Scientist: How does a binder cover exposed leucines, isoleucines and tyrosines while satisfying the polar groups among them? That is the problem on this largely helical face of a Tsi6 family immunity protein from Capnocytophaga.

The target is: MYIPLERNLTRKYFRELLARAIELTEKEIEATPSLLIYKSILNQLYDINKRVVEEGRTFSNEEAHQRYTIGTIAIRYFDGYEGFEYADILTDISYGISKYSNIPES

The starting nanobody, numbered sequentially along its chain, is: QVQLVEYGGGSVQAGGYLRLSCVASGSDDIIFVMGWYRQAPGKERELVASIDIQGTTLYADSVKGRFTISRDNAKNTVYLQMNSLKPEDTAVYYCAATDLGALGKQYWGQGTQVTVSS

In silico complex, binder last:
């Protein structure tokens, strides 16, 4: 069952949400391979996993916003779709990028 | 309505180069992602390269190191520099673009033929 990242603000839960977003995005690409937006999202999610999770790179909120657009995509591209878990997960990941190094593991 | 027009297709010999461009017009929203797809006869349309508004690129494995995508955000124009062309690059190349409108519309150009002869 999905819960917002802010209710379990841990590195472990961030990684779980990231893995879930990757899985969901891959399914969308499989279903509709001609859509650029999902390929863009997936590329960013892989980069977040590499830079933030694997390499431990620290981003300020401003730096994260400059490098990653998944939060903007979630709000604007999926606008008008209330309670859309996928969009909520993307928003959570965007929120967590700058916090990852400073929150507990679990 | 966003309209996409491709330029720069044509015929070249293997080892040659071409530069494609695609101009987007008619968008009231930010054009967020632009890219190139290609379709050879009897094959499915495949992504060649994409570039988002932040400049982040994605390439098909088959073109890495040979093709370079770039964009001019002020002109809403995307470019594909195609070097070291091979006969297997022969296809119709389509420009695609996504703006940040509701329900995630993606627009397509009419396509431009690229033919690489051995």
């Amino acid at each position: 069952m999905y819960i917002p990242l802010e209710r379990n603000l841990t590195r472990k839960y961030f990684r779980e949400l990231l893995a879930r977003a990757i899985e969901l995005t891959e399914k969308e690409i499989e279903a509709t391979p001609s859509l650029l937006i999902y390929k863009s999202i997936l590329n960013q999610l892989y980069d977040i996993n590499k830079r933030v999770v694997e390499e431990g790179r620290t981003f300020s909120n401003e730096e994260a916003h400059q490098r990653y657009t998944i939060g903007t995509i979630a709000i604007r591209y999926f606008d008008g779709y209330e309670g859309f878990e996928y969009a909520d997960i993307l928003t959570d990941i965007s929120y967590g990028i700058s916090k990852y190094s400073n929150i507990p593991e679990s | 309505q966003v309209q996409l027009v491709e330029y720069g297709g044509g015929s070249v010999q293997a080892g040659g180069y071409l530069r494609l461009s695609c101009v987007a017009s008619g968008s009231d929203d930010i054009i967020f992602v632009m890219g190139w797809y290609r379709q050879a006869p009897g094959k499915e349309r495949e992504l060649v390269a994409s570039i988002d508004i932040q400049g982040t690129t994605l390439y098909a494995d088959s073109v890495k190191g040979r093709f370079t995508i770039s964009r001019d955000n002020a002109k809403n124009t995307v470019y594909l520099q195609m070097n070291s062309l091979k006969p297997e690059d022969t296809a119709v190349y389509y420009c695609a673009a996504t703006d940040l409108g509701a329900l995630g519309k993606q627009y397509w150009g009419q396509g431009t033929q690229v033919t690489v002869s051995s």

Colleague: Every structure and binding outcome here comes from a model, not a measurement. Each mutant is compared with the parent, the best design so far.

Scientist: Do serine in place of the binder's Asp29 and asparagine in place of Leu58 weaken predicted binding?

Colleague: Yes, they do. In the parent, Asp29 in CDR1 grazes target Arg76, and Leu58 in CDR2 grazes target Lys39 and Asn43. The mutant has no reliable pose, which such light contacts hardly explain.

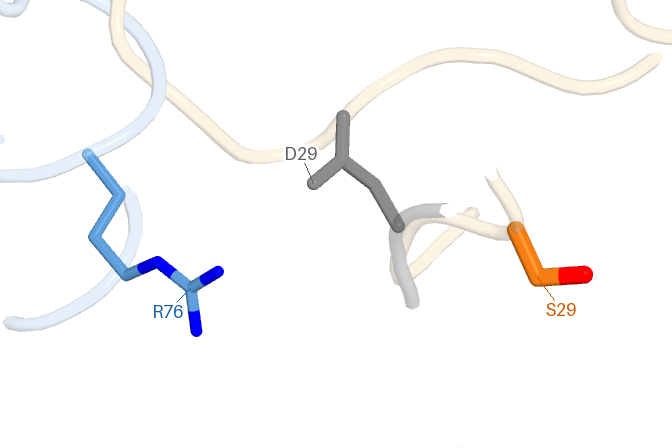
Serine in place of Asp29 near target Arg76, overlaid on the parent's pose, with the old side chain gray, the new orange and target residues blue. Each close-up shows one of several predicted models, with close polar atoms joined by dashes; the description keeps to bonds found in a majority of the models.

Scientist: With serine in place of Thr57, would the modelled binder hold on more firmly?

Colleague: No, about as firmly as before. This CDR2 threonine only brushes target Asn43, and serine makes no lasting contact, so the methyl group seems dispensable. The parent stays.

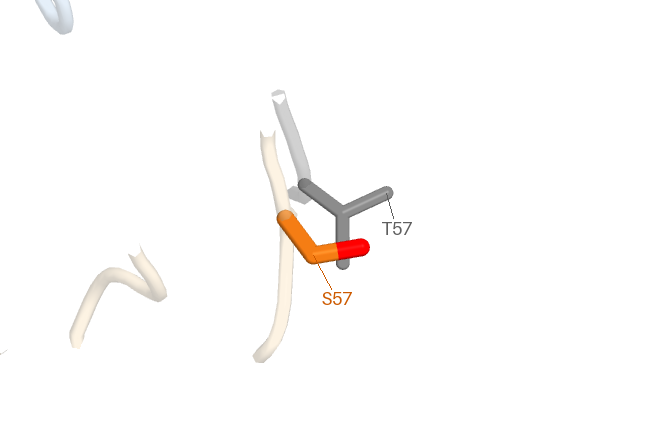
Serine in place of Thr57, with no target residue close enough to draw.

Scientist: How does valine in place of Phe32 change predicted binding?

Colleague: It boosts binding. The CDR1 phenylalanine lies against target Ile37, Thr69 and Ile73, while valine keeps only Ile73. However, binder Val33 now reaches target Ser40, and framework Tyr37 gains a hydrogen bond to target Pro33's backbone. Perhaps the smaller side chain lets its neighbours settle closer. This becomes the parent.

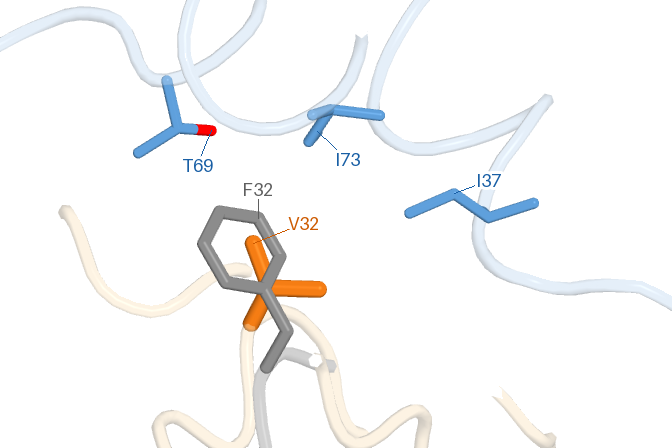
Valine in place of Phe32, with target Ile37, Thr69 and Ile73.

Scientist: Do aspartates in place of Gln54 and Thr98 reduce predicted affinity?

Colleague: Yes, sharply. Gln54 in CDR2 hydrogen-bonds to target Gln66's backbone and rests on Arg67 and Thr69. Thr98 in CDR3 meets target Ile37 and Tyr77. No dependable pose remains. Burying a charge against those hydrophobic residues could be costly, though either substitution may be responsible.

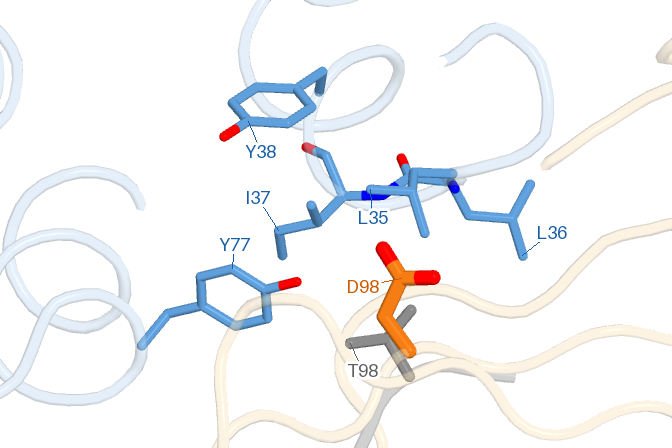
Aspartate in place of Thr98, overlaid on the parent's pose near target Ile37 and Tyr77.

Scientist: Would tyrosine in place of Thr56, with isoleucine in place of Ala102, be a gain or a loss?

Colleague: A predicted gain. Thr56 in CDR2 touches target Asn43. Tyrosine extends that packing to target Gln44 and Asp47 and hydrogen-bonds to Asp47 and Arg67, its ring offering reach and its hydroxyl a polar partner. Position 102 in CDR3 makes no stable contact either way, so tyrosine is the likelier contributor, though it is not isolated. Both carry forward.

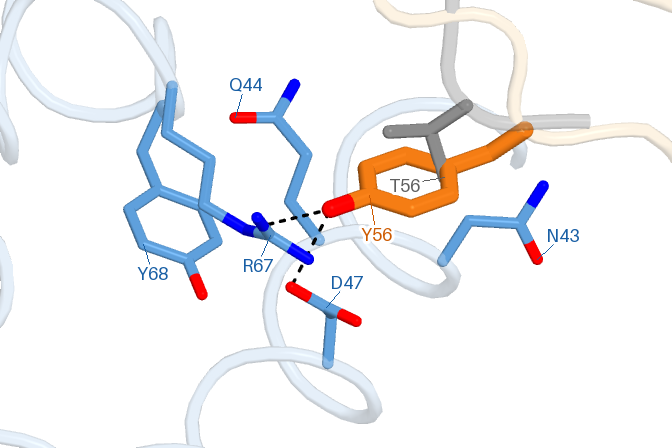
Tyrosine in place of Thr56, with target Asn43, Gln44, Asp47 and Arg67.

Scientist: Do tyrosines in place of Asp52 and Thr98 weaken modelled binding?

Colleague: Yes, severely. Asp52 in CDR2 hydrogen-bonds to target Ser40, and Thr98 sits against target Ile37 and Tyr77. The mutant finds no convincing pose, possibly because the rings crowd spaces that fit short side chains.

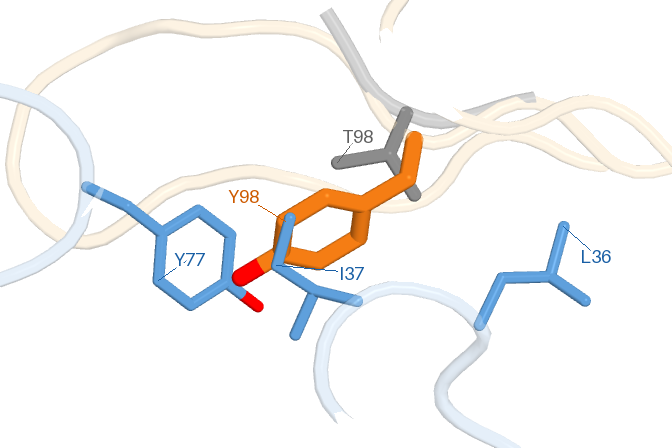
Tyrosine in place of Thr98, overlaid on the parent's pose near target Leu36, Ile37 and Tyr77.

Scientist: With glutamine in place of Ile30, would the binder grip more firmly?

Colleague: No, less firmly, by the prediction. Neither residue at this CDR1 position touches the target consistently, so contacts don't explain it.

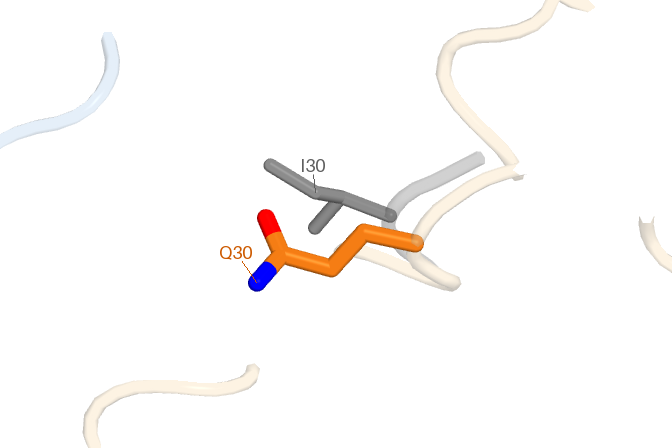
Glutamine in place of Ile30, with no target residue within drawing range.

Scientist: What does glutamate in place of Asp29 do to computed binding?

Colleague: It erodes binding. Both form a salt bridge with target Arg76. The longer side chain may pay more for being held still, but the contacts show no cause.

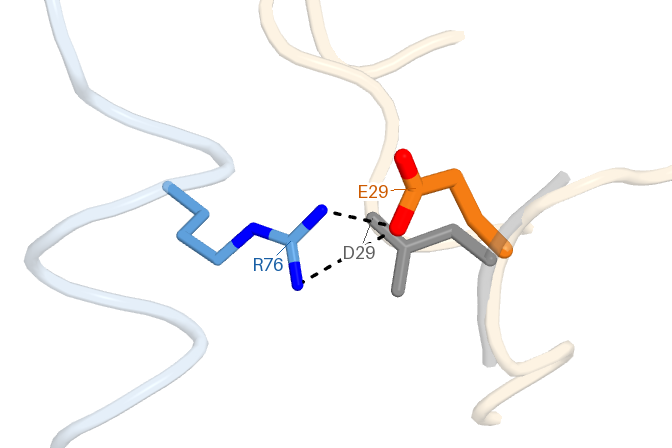
Glutamate in place of Asp29, with target Arg76.

Scientist: Do tyrosine in place of Asp52 and glutamate in place of Gln106 lower expected affinity?

Colleague: Yes, greatly, leaving no trustworthy pose. In the parent, Asp52 bonds to target Ser40, while Gln106 in CDR3 hydrogen-bonds to the backbone of target Ser34 and Leu36 and packs against Leu35 and Leu36. Glutamate cannot donate hydrogen bonds as an amide does, which may matter, but the tyrosine confounds that reading.

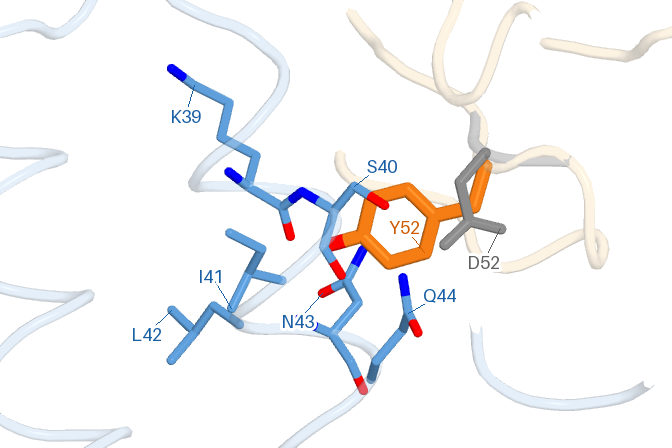
Tyrosine in place of Asp52, overlaid on the parent's pose near target Lys39, Ser40 and Asn43.

Scientist: Is glutamine in place of Gly35, with glutamate in place of Gln106, a gain or a loss?

Colleague: A large predicted loss, with the pose uncertain. Gly35 in CDR1 skims target Leu36, so a side chain there might intrude, while replacing Gln106 again disturbs a partner of the target's backbone. The effects can't be separated.

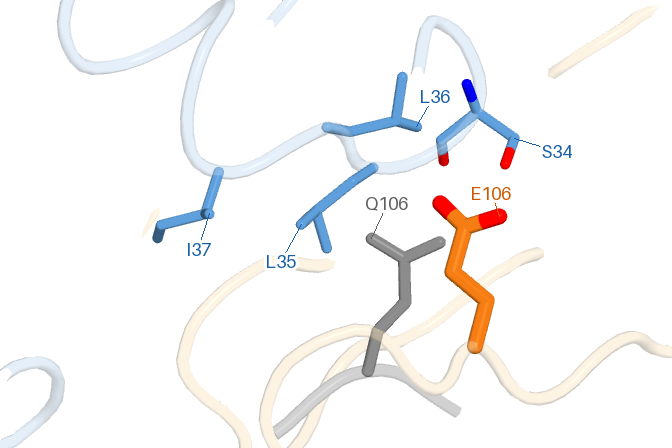
Glutamate in place of Gln106, with target Ser34, Leu35, Leu36 and Ile37.

Scientist: Does leucine in place of Val33 weaken binding?

Colleague: Yes, drastically in the model. This CDR1 valine nestles against target Leu36 and Ser40, whereas leucine yields no credible pose. Both are hydrophobic, so length or branching probably matters here.

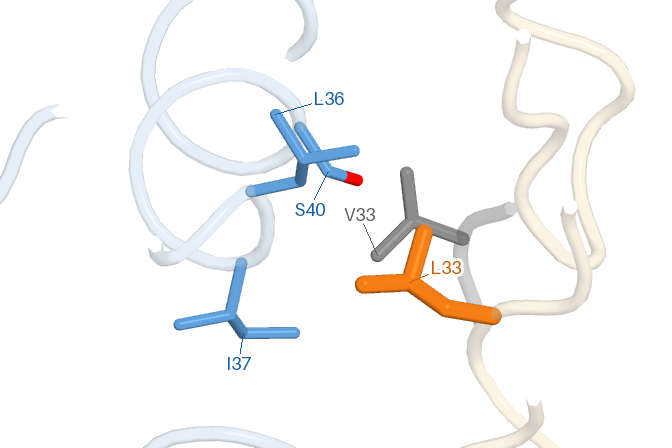
Leucine in place of Val33, with target Leu36, Ile37 and Ser40.

Scientist: With leucine in place of Val32 and serine in place of Ala96, would the predicted hold be firmer?

Colleague: No, far looser, without a settled pose. Val32 now contacts target Thr69 and Ile73, and Ala96 in CDR3 contacts target Leu36. A hydroxyl may suit that leucine poorly. Bulk alone at 32 is a doubtful explanation, since the starting design accommodates phenylalanine.

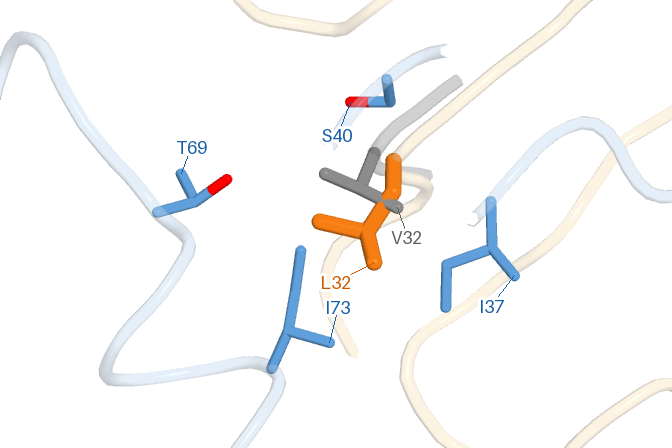
Leucine in place of Val32, with target Ile37, Thr69 and Ile73.

Scientist: How do asparagine in place of Gln54 and leucine in place of Gln106 change binding?

Colleague: They erode predicted binding badly, and no clear pose emerges. Gln54 leans on target Arg67, which a shorter amide might miss. Leucine's side chain cannot reproduce Gln106's hydrogen bonds to the target backbone. Either could contribute.

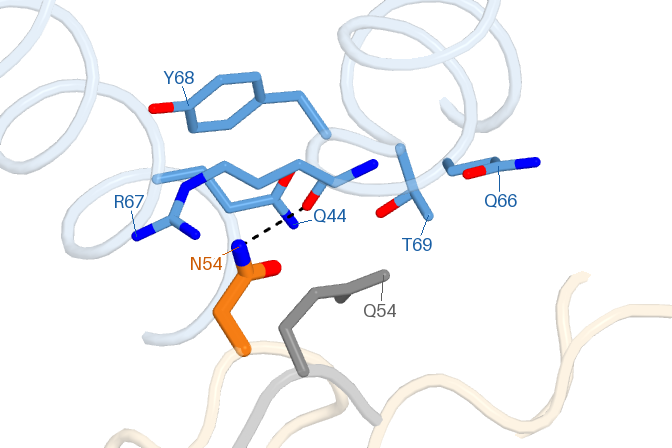
Asparagine in place of Gln54, with target Gln66, Arg67 and Thr69.

Scientist: Do valine in place of Asp52 and tryptophan in place of Gln106 reduce computed affinity?

Colleague: Yes, steeply, and the binder docks differently. The hydrogen bonds to target Ser40, Ser34 and Leu36 give way to valine against target Phe78, Tyr81 and Phe84, and tryptophan against Tyr77. The new hydrophobic contacts apparently don't compensate.

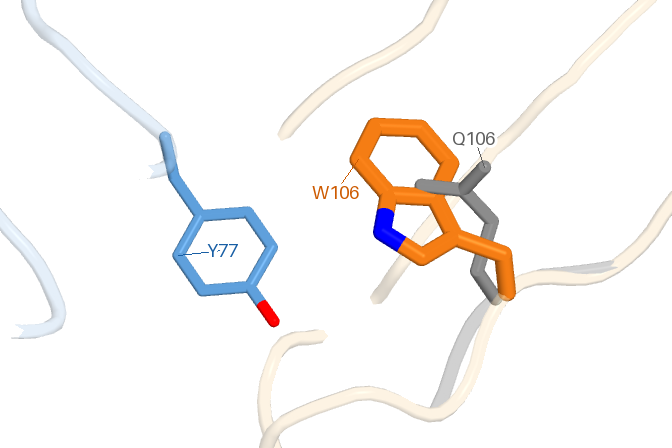
Tryptophan in place of Gln106 near target Tyr77, with the old binder overlaid on the new pose.

Scientist: Would leucine in place of Ala96, with isoleucine in place of Gly104, be a gain or a loss?

Colleague: A large predicted gain. Leu96 keeps the contact with target Leu36. Gly104 in CDR3 has no persistent contact, but isoleucine packs against target Leu35 and Tyr38. The pose shifts, bringing binder Ile30 and Val32 onto target Tyr77, and Val33 onto target Ile37. The salt bridge to target Arg76 goes, as do the contacts with Ser40 and Pro33. Broader hydrophobic burial plausibly outweighs those losses, though neither substitution can claim sole credit. This is the new parent.

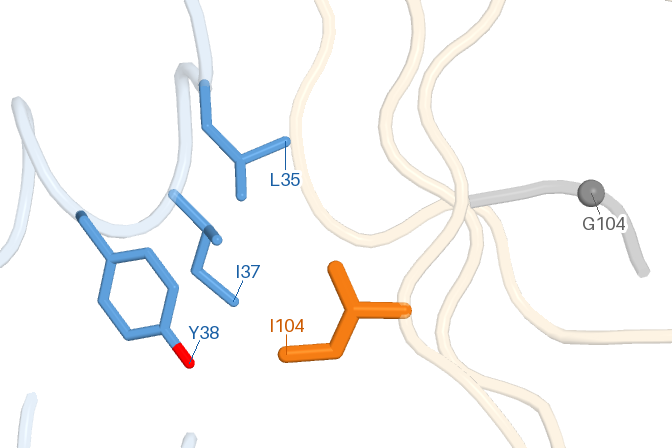
Isoleucine in place of Gly104 near target Leu35, Ile37 and Tyr38, with the old binder overlaid on the new pose.

Scientist: Do leucine in place of Val33 and aspartate in place of Gln106 weaken predicted binding?

Colleague: Yes, greatly. Leu33 retains valine's contacts with target Leu36 and Ile37. Asp106 still touches target Leu35 and bonds to Leu36's backbone, but loses the bond to Ser34. Binder framework residues Tyr37 and Trp108 also leave Ser34, and Leu58 leaves target Lys39. That edge seems to loosen, although Leu33 is harmful by itself in the earlier parent.

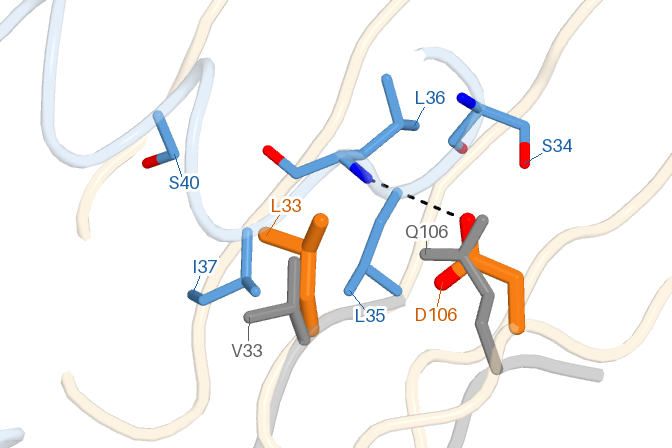
Aspartate in place of Gln106 and leucine in place of Val33, with target Ser34, Leu35, Leu36 and Ile37.

Scientist: With tyrosine in place of Ser50 and alanine in place of Gly101, would the binder hold more firmly?

Colleague: No, much less firmly in the model, with no definite pose. Ser50 in CDR2 abuts target Leu36, and Gly101 in CDR3 just reaches target Asp79. The ring may clash, or the loop may need glycine's flexibility.

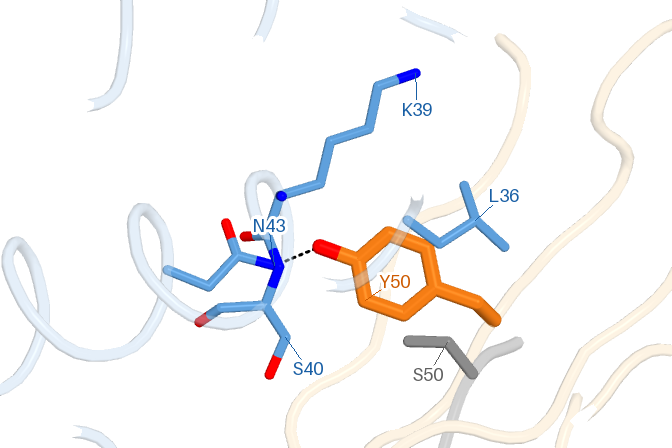
Tyrosine in place of Ser50, with target Leu36, Lys39, Ser40 and Asn43.

Scientist: How do isoleucine in place of Asp52 and phenylalanine in place of Leu100 change predicted binding?

Colleague: They erode it heavily, and the pose changes. Asp52, now hydrogen-bonded to target Thr69, becomes an isoleucine against target Phe78, Tyr81 and Phe84. In CDR3, Phe100 keeps leucine's contacts with target Tyr77 and Phe78 and adds Ile37. As with valine at 52, losing a polar anchor may let the binder stray.

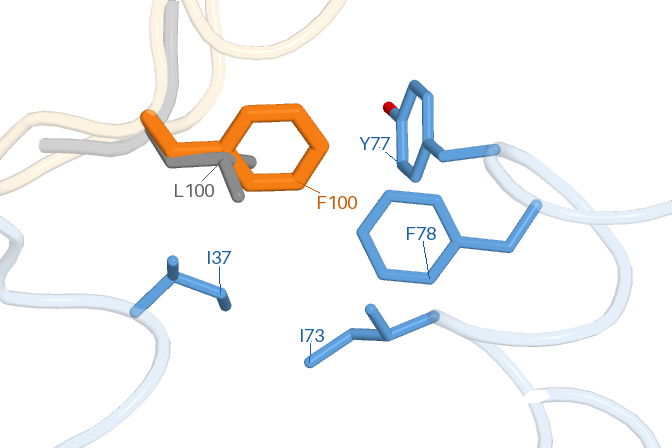
Phenylalanine in place of Leu100 near target Ile37, Tyr77 and Phe78, with the old binder overlaid on the new pose.

Scientist: Which design comes out best overall?

Colleague: The one carrying Val32, Tyr56, Leu96, Ile102 and Ile104. Its interface is confidently modelled, and it is predicted to bind far better than the start.

Its sequence is: QVQLVEYGGGSVQAGGYLRLSCVASGSDDIIVVMGWYRQAPGKERELVASIDIQGYTLYADSVKGRFTISRDNAKNTVYLQMNSLKPEDTAVYYCLATDLGILIKQYWGQGTQVTVSS

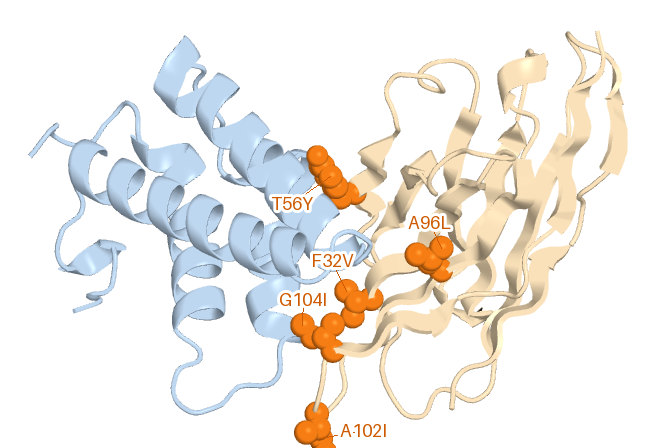
The final complex, with the target pale blue, the binder pale orange and side chains differing from the start as orange spheres.

Scientist: So what does this target want from a binder?

Colleague: The predictions favor well-fitted hydrophobic packing bordered by hydrogen bonds. Binder Val33, Leu96 and Ile104 cover the target's stretch from Leu35 to Tyr38, helped by compact Ser50 and Thr98 and framework Tyr37. Binder Ile30, Val32, Ile53 and Leu100 gather around target Tyr77.

At the borders, they favor glutamine at binder 106 for the backbone of target Ser34 and Leu36, aspartate at 52 for target Thr69, glutamine at 54 for target Tyr77, and tyrosine at 56, which ends up bonded to target Asn43.

They disfavor leucine at 33, glutamine at 30 and glutamate at 29. Every mutant replacing Asp52, Gln54, Thr98 or Gln106, or putting a ring at 50, also fares far worse, though that evidence comes only from paired substitutions.